The target is a Ubiquitin Mut7-C domain-containing protein from Clostridia, or possibly one domain of it: MKIGVEVNDFFKRYGSRVGKFELEIEKNTDVLTLLQKLNIPADKVGFVIVNQKKVDNTYIFSDNDSVYITPFATGG

The starting binder is an antibody Fv: VH: QVQLVQSGAEVKKPGASVKVSCKASGYIFKWTGINWMRQAPGQGLEWMGWIKLANSKTTYADKFQGRVTFTLDTSISTAYMELSRLRSDDTAVYYCARGPYGTSEESFGKWGQGTLVTVSS VL: DVVMTQSPLSLPVTLGQPASISCRSSQSLVDSDGGALLHWYLQKPGQSPQLLIYLVSMRAWGVPDRFSGSGSGTDFTLKISRVEAEDVGVYYCMQNLDGKGTFGQGTKLEIK

Co-folded model of the target and the binder:
Amino acid sequence: MKIGVEVNDFFKRYGSRVGKFELEIEKNTDVLTLLQKLNIPADKVGFVIVNQKKVDNTYIFSDNDSVYITPFATGG
Amino acid sequence: QVQLVQSGAEVKKPGASVKVSCKASGYIFKWTGINWMRQAPGQGLEWMGWIKLANSKTTYADKFQGRVTFTLDTSISTAYMELSRLRSDDTAVYYCARGPYGTSEESFGKWGQGTLVTVSS
Amino acid sequence: DVVMTQSPLSLPVTLGQPASISCRSSQSLVDSDGGALLHWYLQKPGQSPQLLIYLVSMRAWGVPDRFSGSGSGTDFTLKISRVEAEDVGVYYCMQNLDGKGTFGQGTKLEIK
Repeated sequence: MKIGVEVNDFFKRYGSRVGKFELEIEKNTDVLTLLQKLNIPADKVGFVIVNQKKVDNTYIFSDNDSVYITPFATGG
Repeated sequence: QVQLVQSGAEVKKPGASVKVSCKASGYIFKWTGINWMRQAPGQGLEWMGWIKLANSKTTYADKFQGRVTFTLDTSISTAYMELSRLRSDDTAVYYCARGPYGTSEESFGKWGQGTLVTVSS
Repeated sequence: DVVMTQSPLSLPVTLGQPASISCRSSQSLVDSDGGALLHWYLQKPGQSPQLLIYLVSMRAWGVPDRFSGSGSGTDFTLKISRVEAEDVGVYYCMQNLDGKGTFGQGTKLEIK
């Protein structure tokens, strides 16, 4: 199944795949599996946002999900 | 750079429907969506819902559920918002906006210019 | 629905002085670690709204660094370190934690 992914450029420092791209994934892929596939350290992730909704690491992707991955937002 | 150009102002009577268009120029990453908002004269912003470009899936605000419909015509890069059974308190400027999130290369929330819909008897 | 309450609703400010706008949600937008689906928009006079801050404190592309956001739980703040004439307009906070958005009432910033 296919998803759209956007990874914040912050993660470039870890060698992660960043920017906007489409990704083919297996059925029943969860957030943790996606982060591993993109070389994103899970402990550096602030939010995973799917279709404008925050999800946790156990969320299983659906076909055509729009995914945004960002570091923690820190208070000013 | 993407621009969103909306259809012109409309005057409607109570009980009618209105359909506002939002045409995207330039490239749009198909995994984003179009959000719809409105703003009554002298009032604040109100979110109506959104439609995802990749699959036309919609989410509506509870207040508008059953009265609003979002559609797409991908052949002309145009999103539509239709609001039915209009009342005088539906008088507002209606906005489309790309969302939900961008990279550092794109700004969120470049909005269409707005479409004034006036509902009067 | 999540209710967003802004204060003040009217904010007259002297040029070059700091400004602060508060936004409170009727329920928590964030767990204990900070960060939330809380965004700030600016509507300048006669213009469509534009995104200013997303995810509490992330400046949108092209937004000057005199704008900053902070907060957690139910209480969020937008700060302008030194107000300029171009900052005049109505500021809105917005949340979309459950995929359905709500806006605050707006804060009108004016130069006095």

The site lies mostly on the target's strands and loops. The heavy chain covers target K2 to E6, K20 to E22, N51, Q52, N64 to S66 and Y68, while the light chain reaches target F47, I49, K53, K54, T70 and A73. Numbering is sequential along each chain and follows no antibody scheme. All structures, and all judgments of whether binding rises, falls or holds, are computed rather than measured.

## Candidate 1: heavy-chain 102

The first substitution is G to K at heavy-chain position 102, where the glycine backbone hydrogen bonds to target Y68. Predicted binding is impaired, so the starting design remains the current lead. No reliable pose emerges; the spot may lack room for a long, charged side chain.

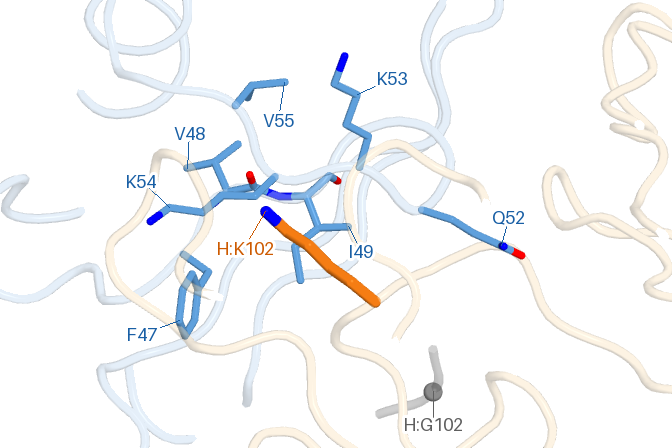
Heavy-chain G to K at 102, overlaid on the earlier pose, with the old residue gray, the new orange, and target residues including F47, I49 and Q52 blue. The close-ups each come from a single predicted structure, whose polar contacts are dashed; a bond that most other predictions lack is treated as absent in the text.

## Candidate 2: heavy-chain 33

G to F at heavy-chain position 33 replaces a residue with no steady target contact. With it installed, the antibody is predicted to be a superior binder and becomes the current lead. The ring rests against target N51, Q52 and S66, while heavy-chain W50 gives up N51. Phenylalanine probably fills space that glycine leaves empty.

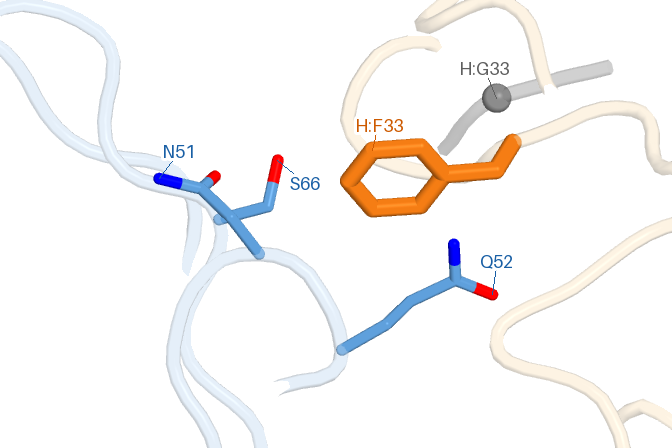
Heavy-chain G to F at 33, with target N51, Q52 and S66.

## Candidate 3: heavy-chain 29, light-chain 98

F to L at heavy-chain position 29 comes with D to Q at light-chain position 98. The phenylalanine lies against target V5, K20 and F21; the aspartate grazes target K53. The modelled complex seems more loosely bound, and both substitutions are dropped.

Leucine keeps only target K20, glutamine makes no lasting contact, and heavy-chain E106 loses its salt bridge to K20. Reduced packing is a plausible cause, though neither substitution is tested alone.

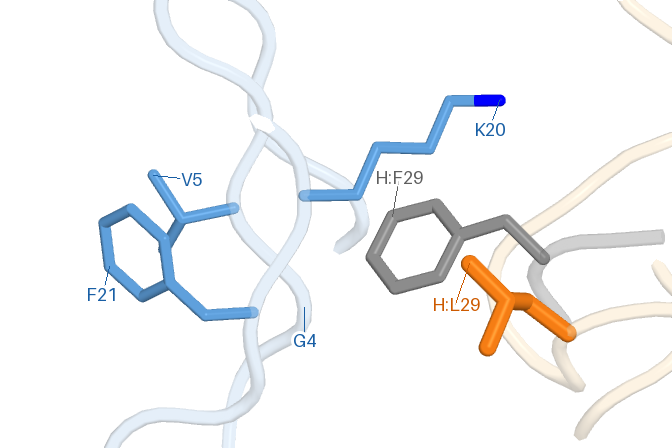
Heavy-chain F to L at 29, with target G4, V5, K20 and F21.

## Candidate 4: heavy-chain 52 and 55

The heavy chain takes K to L at position 52 and N to G at position 55. The lysine hydrogen bonds to target N51 and the N64 backbone and touches S66; the asparagine brushes N64. Computed binding is on par with that of the current lead, which stays.

Leucine retains only target S66, and glycine has no steady partner. The pose shifts, costing heavy-chain W31 and E106 some contacts. These losses do not explain the unchanged result.

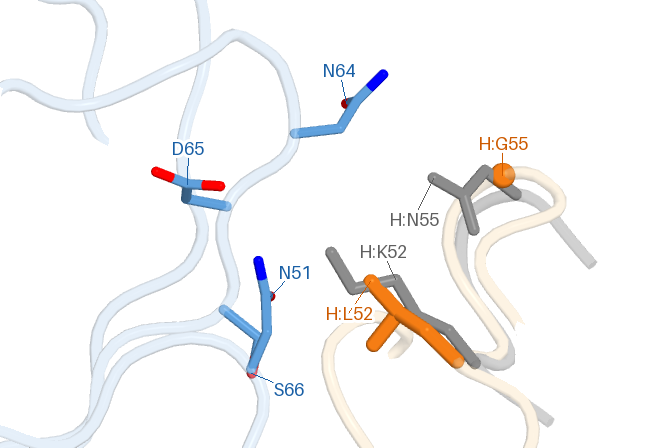
Heavy-chain K to L at 52 and N to G at 55, with target N51, N64, D65 and S66.

## Candidate 5: heavy-chain 31, light-chain 59

Next come W to L at heavy-chain position 31 and R to Y at light-chain position 59. The tryptophan covers target K2, I3, G4, E22 and N64, hydrogen bonding to E22 and, through its backbone, to S66. The arginine has no steady contact. The complex is expected to form far less readily, and the pair is discarded.

No dependable pose is found. Losing the broad aromatic surface is the likelier cause, but the light-chain change may contribute.

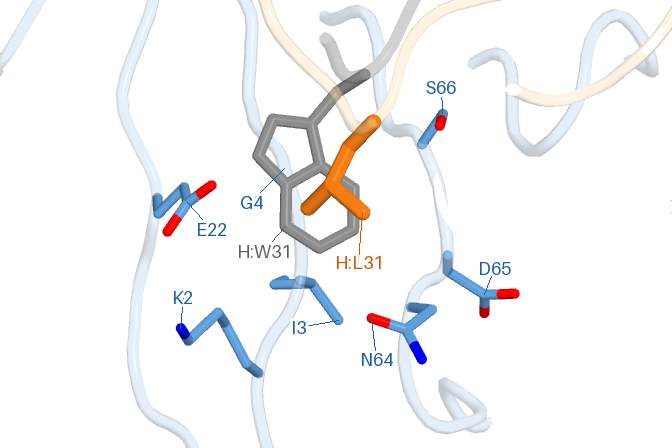
Heavy-chain W to L at 31, with target residues including I3, G4, E22 and N64.

## Candidate 6: heavy-chain 31, light-chain 96

The same tryptophan changes again, W to Y at heavy-chain position 31, alongside N to Q at light-chain position 96, which skims target Q52. Predicted binding is improved, and both substitutions enter the current lead.

Tyrosine keeps the hydrogen bonds and all the packing except that on target K2, while glutamine still only skims Q52. Heavy-chain F29 gains target G4, and light-chain M58 gains target T74. A smaller polar ring may let its neighbours settle closer, although the credit cannot be divided.

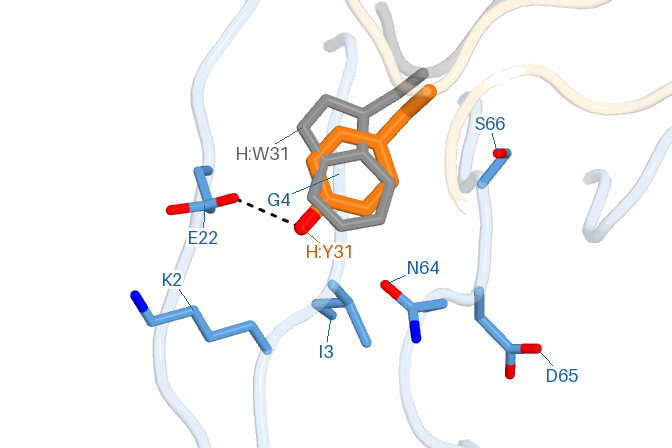
Heavy-chain W to Y at 31, with target residues including K2, E22, N64 and S66.

## Candidate 7: light-chain 33 and 55

The light chain takes D to F at position 33 and L to D at position 55. The original aspartate forms a salt bridge with target K54, and the leucine sits on target F47 and I49. The result is predicted to be an inferior binder and is set aside.

Phenylalanine reaches target V55 and D56, but the new aspartate makes only glancing contacts, and several interactions elsewhere disappear. Placing a charge against a hydrophobic patch may outweigh any gain.

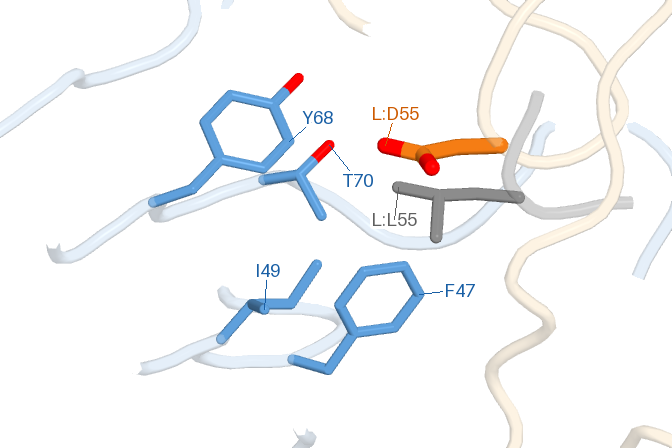
Light-chain L to D at 55, with target F47, I49, Y68 and T70.

## Candidate 8: heavy-chain 33, light-chain 36

F to Y at heavy-chain position 33 alters the ring on target N51, Q52 and S66, while A to V at light-chain position 36 alters a residue grazing target F47. The modelled complex seems more loosely bound, so neither is kept.

Tyrosine preserves the packing and adds a hydrogen bond to target N51. Valine has no steady contact, and the light chain loses its D33 salt bridge to target K54 and its contact with target T74. Burying the hydroxyl may be costly, or valine may disturb its loop.

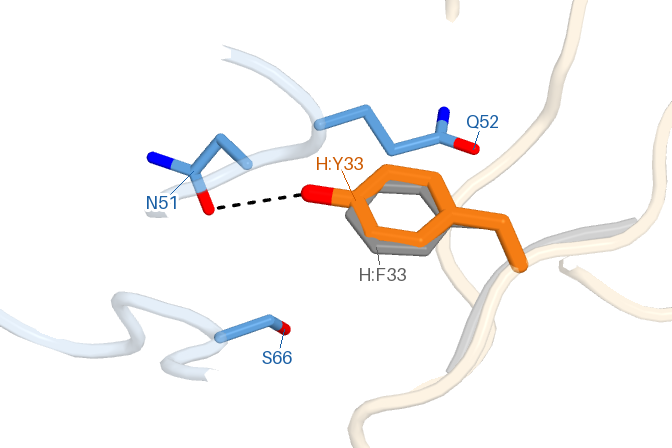
Heavy-chain F to Y at 33, with target N51, Q52 and S66.

## Candidate 9: heavy-chain 107

S to N at heavy-chain position 107 changes a CDR-H3 residue with no stable target contact. Computed binding is better than that of the current lead, which this candidate replaces.

Asparagine makes no stable contact either. However, heavy-chain E105 takes over from E106 in pairing with target K20, light-chain L37 meets target K54, and light-chain Y54 hydrogen bonds to target Y68. The effect is presumably indirect, perhaps through loop shape.

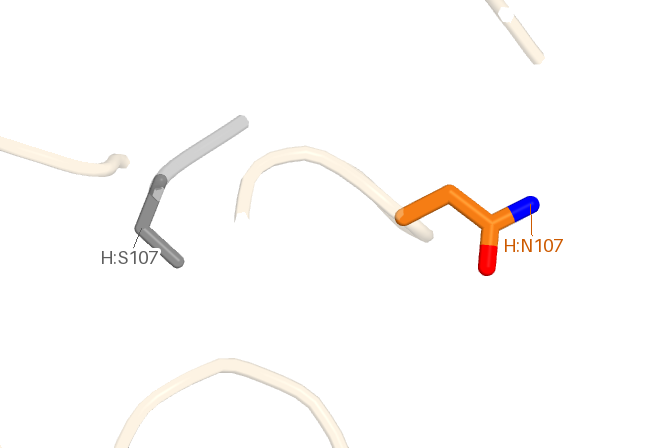
Heavy-chain S to N at 107, with the old binder overlaid on the new pose and no target residue close enough to draw.

## Candidate 10: light-chain 96

Q to Y at light-chain position 96 replaces a glutamine that now hydrogen bonds to target Q52. The complex is expected to form less readily, so glutamine stays. Tyrosine leans on Q52 without that bond, and light-chain Y54 loses its bond to target Y68. A flexible amide seems better suited here than a bulky ring.

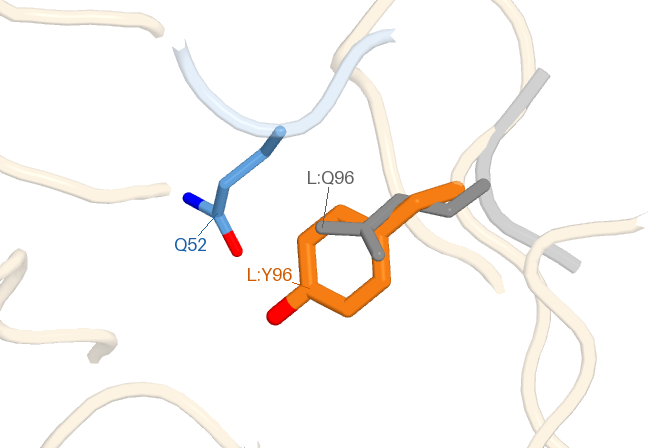
Light-chain Q to Y at 96, with target Q52.

## Candidate 11: heavy-chain 101, light-chain 35

Y to F at heavy-chain position 101 is paired with G to A at light-chain position 35. The tyrosine contacts target I49, Q52 and Y68; the glycine brushes target F47 and K54. Predicted binding is impaired, and the current lead stands.

Alanine packs against target F47, but both the new phenylalanine and light-chain Q96 lose their hold on target Q52. The hydroxyl may help organize this polar spot, though alanine could also be responsible.

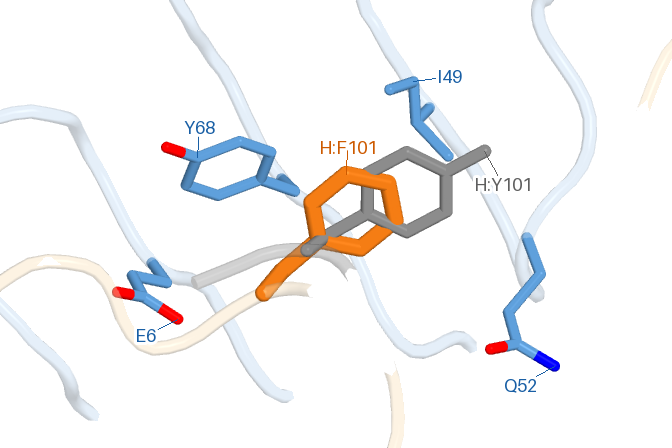
Heavy-chain Y to F at 101, with target E6, I49, Q52 and Y68.

## Candidate 12: heavy-chain 29 and 31

The heavy chain takes F to D at position 29, which touches target G4, K20 and F21, and Y to F at position 31, whose contacts include a hydrogen bond to target E22. This antibody is predicted to be an inferior binder and goes no further.

Aspartate pairs with target K20 but sits near the like charge of E22. Phenylalanine cannot hydrogen bond to E22, and heavy-chain K30 and E105 lose their salt bridges. Either substitution could upset this charged network.

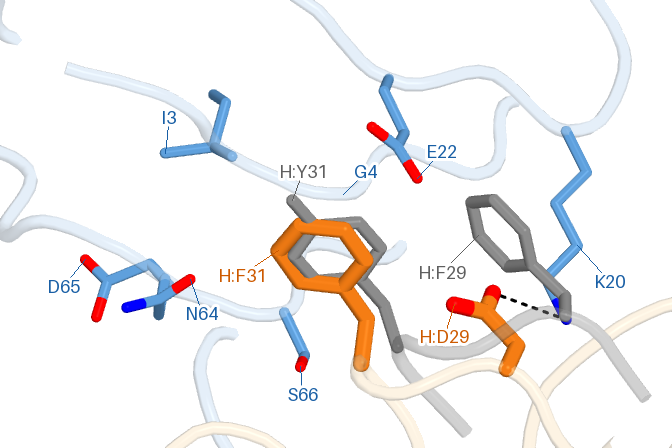
Heavy-chain F to D at 29 and Y to F at 31, with target residues including G4, K20 and E22.

## Candidate 13: light-chain 54

Y to W at light-chain position 54 changes a framework residue that packs against and hydrogen bonds to target Y68. The modelled complex seems about as tightly bound, and tyrosine is retained. Tryptophan keeps the packing without the bond, suggesting that an aromatic surface suffices.

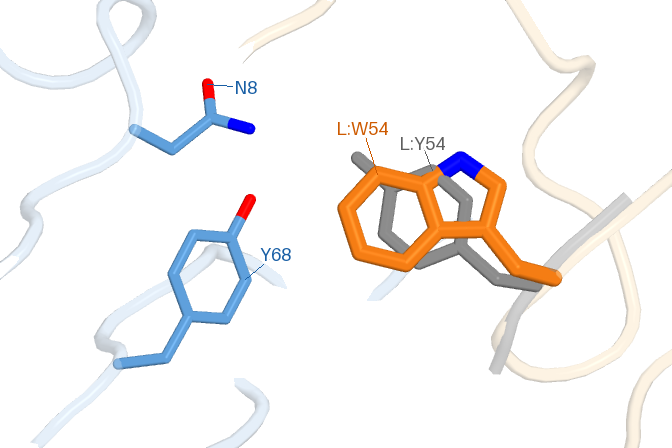
Light-chain Y to W at 54, with target N8 and Y68.

## Candidate 14: heavy-chain 54, light-chain 33

A to V at heavy-chain position 54 accompanies D to L at light-chain position 33. The alanine just reaches target N64, and the aspartate lies against target K54 in a salt bridge. Computed binding is better than that of the current lead, and both substitutions are adopted.

Valine packs against target N64, leucine spans target K54, V55 and D56, and the backbone of light-chain G34 hydrogen bonds to K54. Together these may more than repay the lost salt bridge, though neither substitution is isolated.

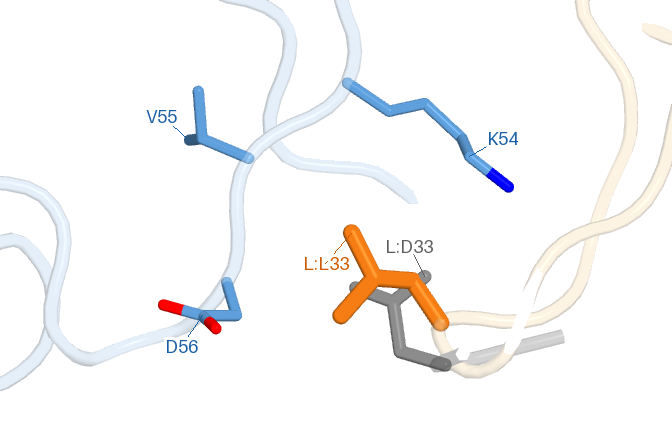
Light-chain D to L at 33, with target K54, V55 and D56.

## Candidate 15: heavy-chain 33

F to N at heavy-chain position 33 replaces the ring lying on target N51, Q52 and S66. The complex is expected to form far less readily, so phenylalanine stays. Asparagine merely grazes Q52, suggesting that this patch, although polar, favors broad packing over a small amide.

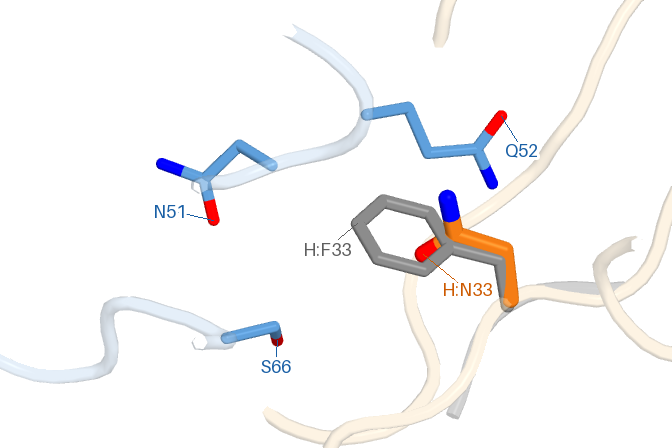
Heavy-chain F to N at 33, with target N51, Q52 and S66.

## What the predictions favor

The best design is candidate 14, with a confidently modelled interface and far better predicted binding than the start: VH: QVQLVQSGAEVKKPGASVKVSCKASGYIFKYTFINWMRQAPGQGLEWMGWIKLVNSKTTYADKFQGRVTFTLDTSISTAYMELSRLRSDDTAVYYCARGPYGTSEENFGKWGQGTLVTVSS VL: DVVMTQSPLSLPVTLGQPASISCRSSQSLVDSLGGALLHWYLQKPGQSPQLLIYLVSMRAWGVPDRFSGSGSGTDFTLKISRVEAEDVGVYYCMQQLDGKGTFGQGTKLEIK

It carries the new residues Y31, F33, V54 and N107 in the heavy chain, and L33 and Q96 in the light chain.

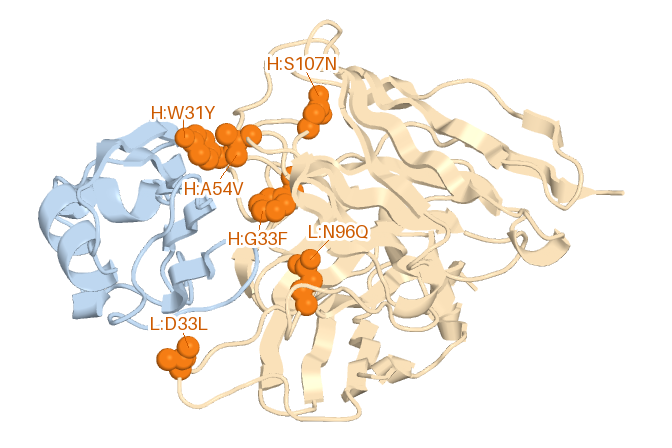
The final complex, with the target pale blue, the binder pale orange, and side chains that differ from the start as orange spheres.

On the heavy chain, the predictions favor aromatics: F29 on target K20 and F21, Y31 hydrogen bonding to target E22, F33 across target N51, Q52 and S66, and Y101 on target I49, Q52 and Y68. The evidence is cleanest for F33, whose position is varied alone. Glycine is preferred to lysine at heavy-chain 102, and asparagine at 107 appears to help indirectly.

On the light chain, they favor a hydrogen-bonding amide at 96 for target Q52 and accept either tyrosine or tryptophan at 54 for target Y68. Paired substitutions point more tentatively to aliphatic side chains at light-chain 55 for target F47 and I49, light-chain 33 for target K54 to D56, and heavy-chain 54 for target N64.

The changes to avoid, by these predictions, are replacing the heavy-chain rings with small or aliphatic residues, adding bulk at heavy-chain 102 or a ring at light-chain 96, and placing acids beside target E22 or on the hydrophobic patch of target F47 and I49.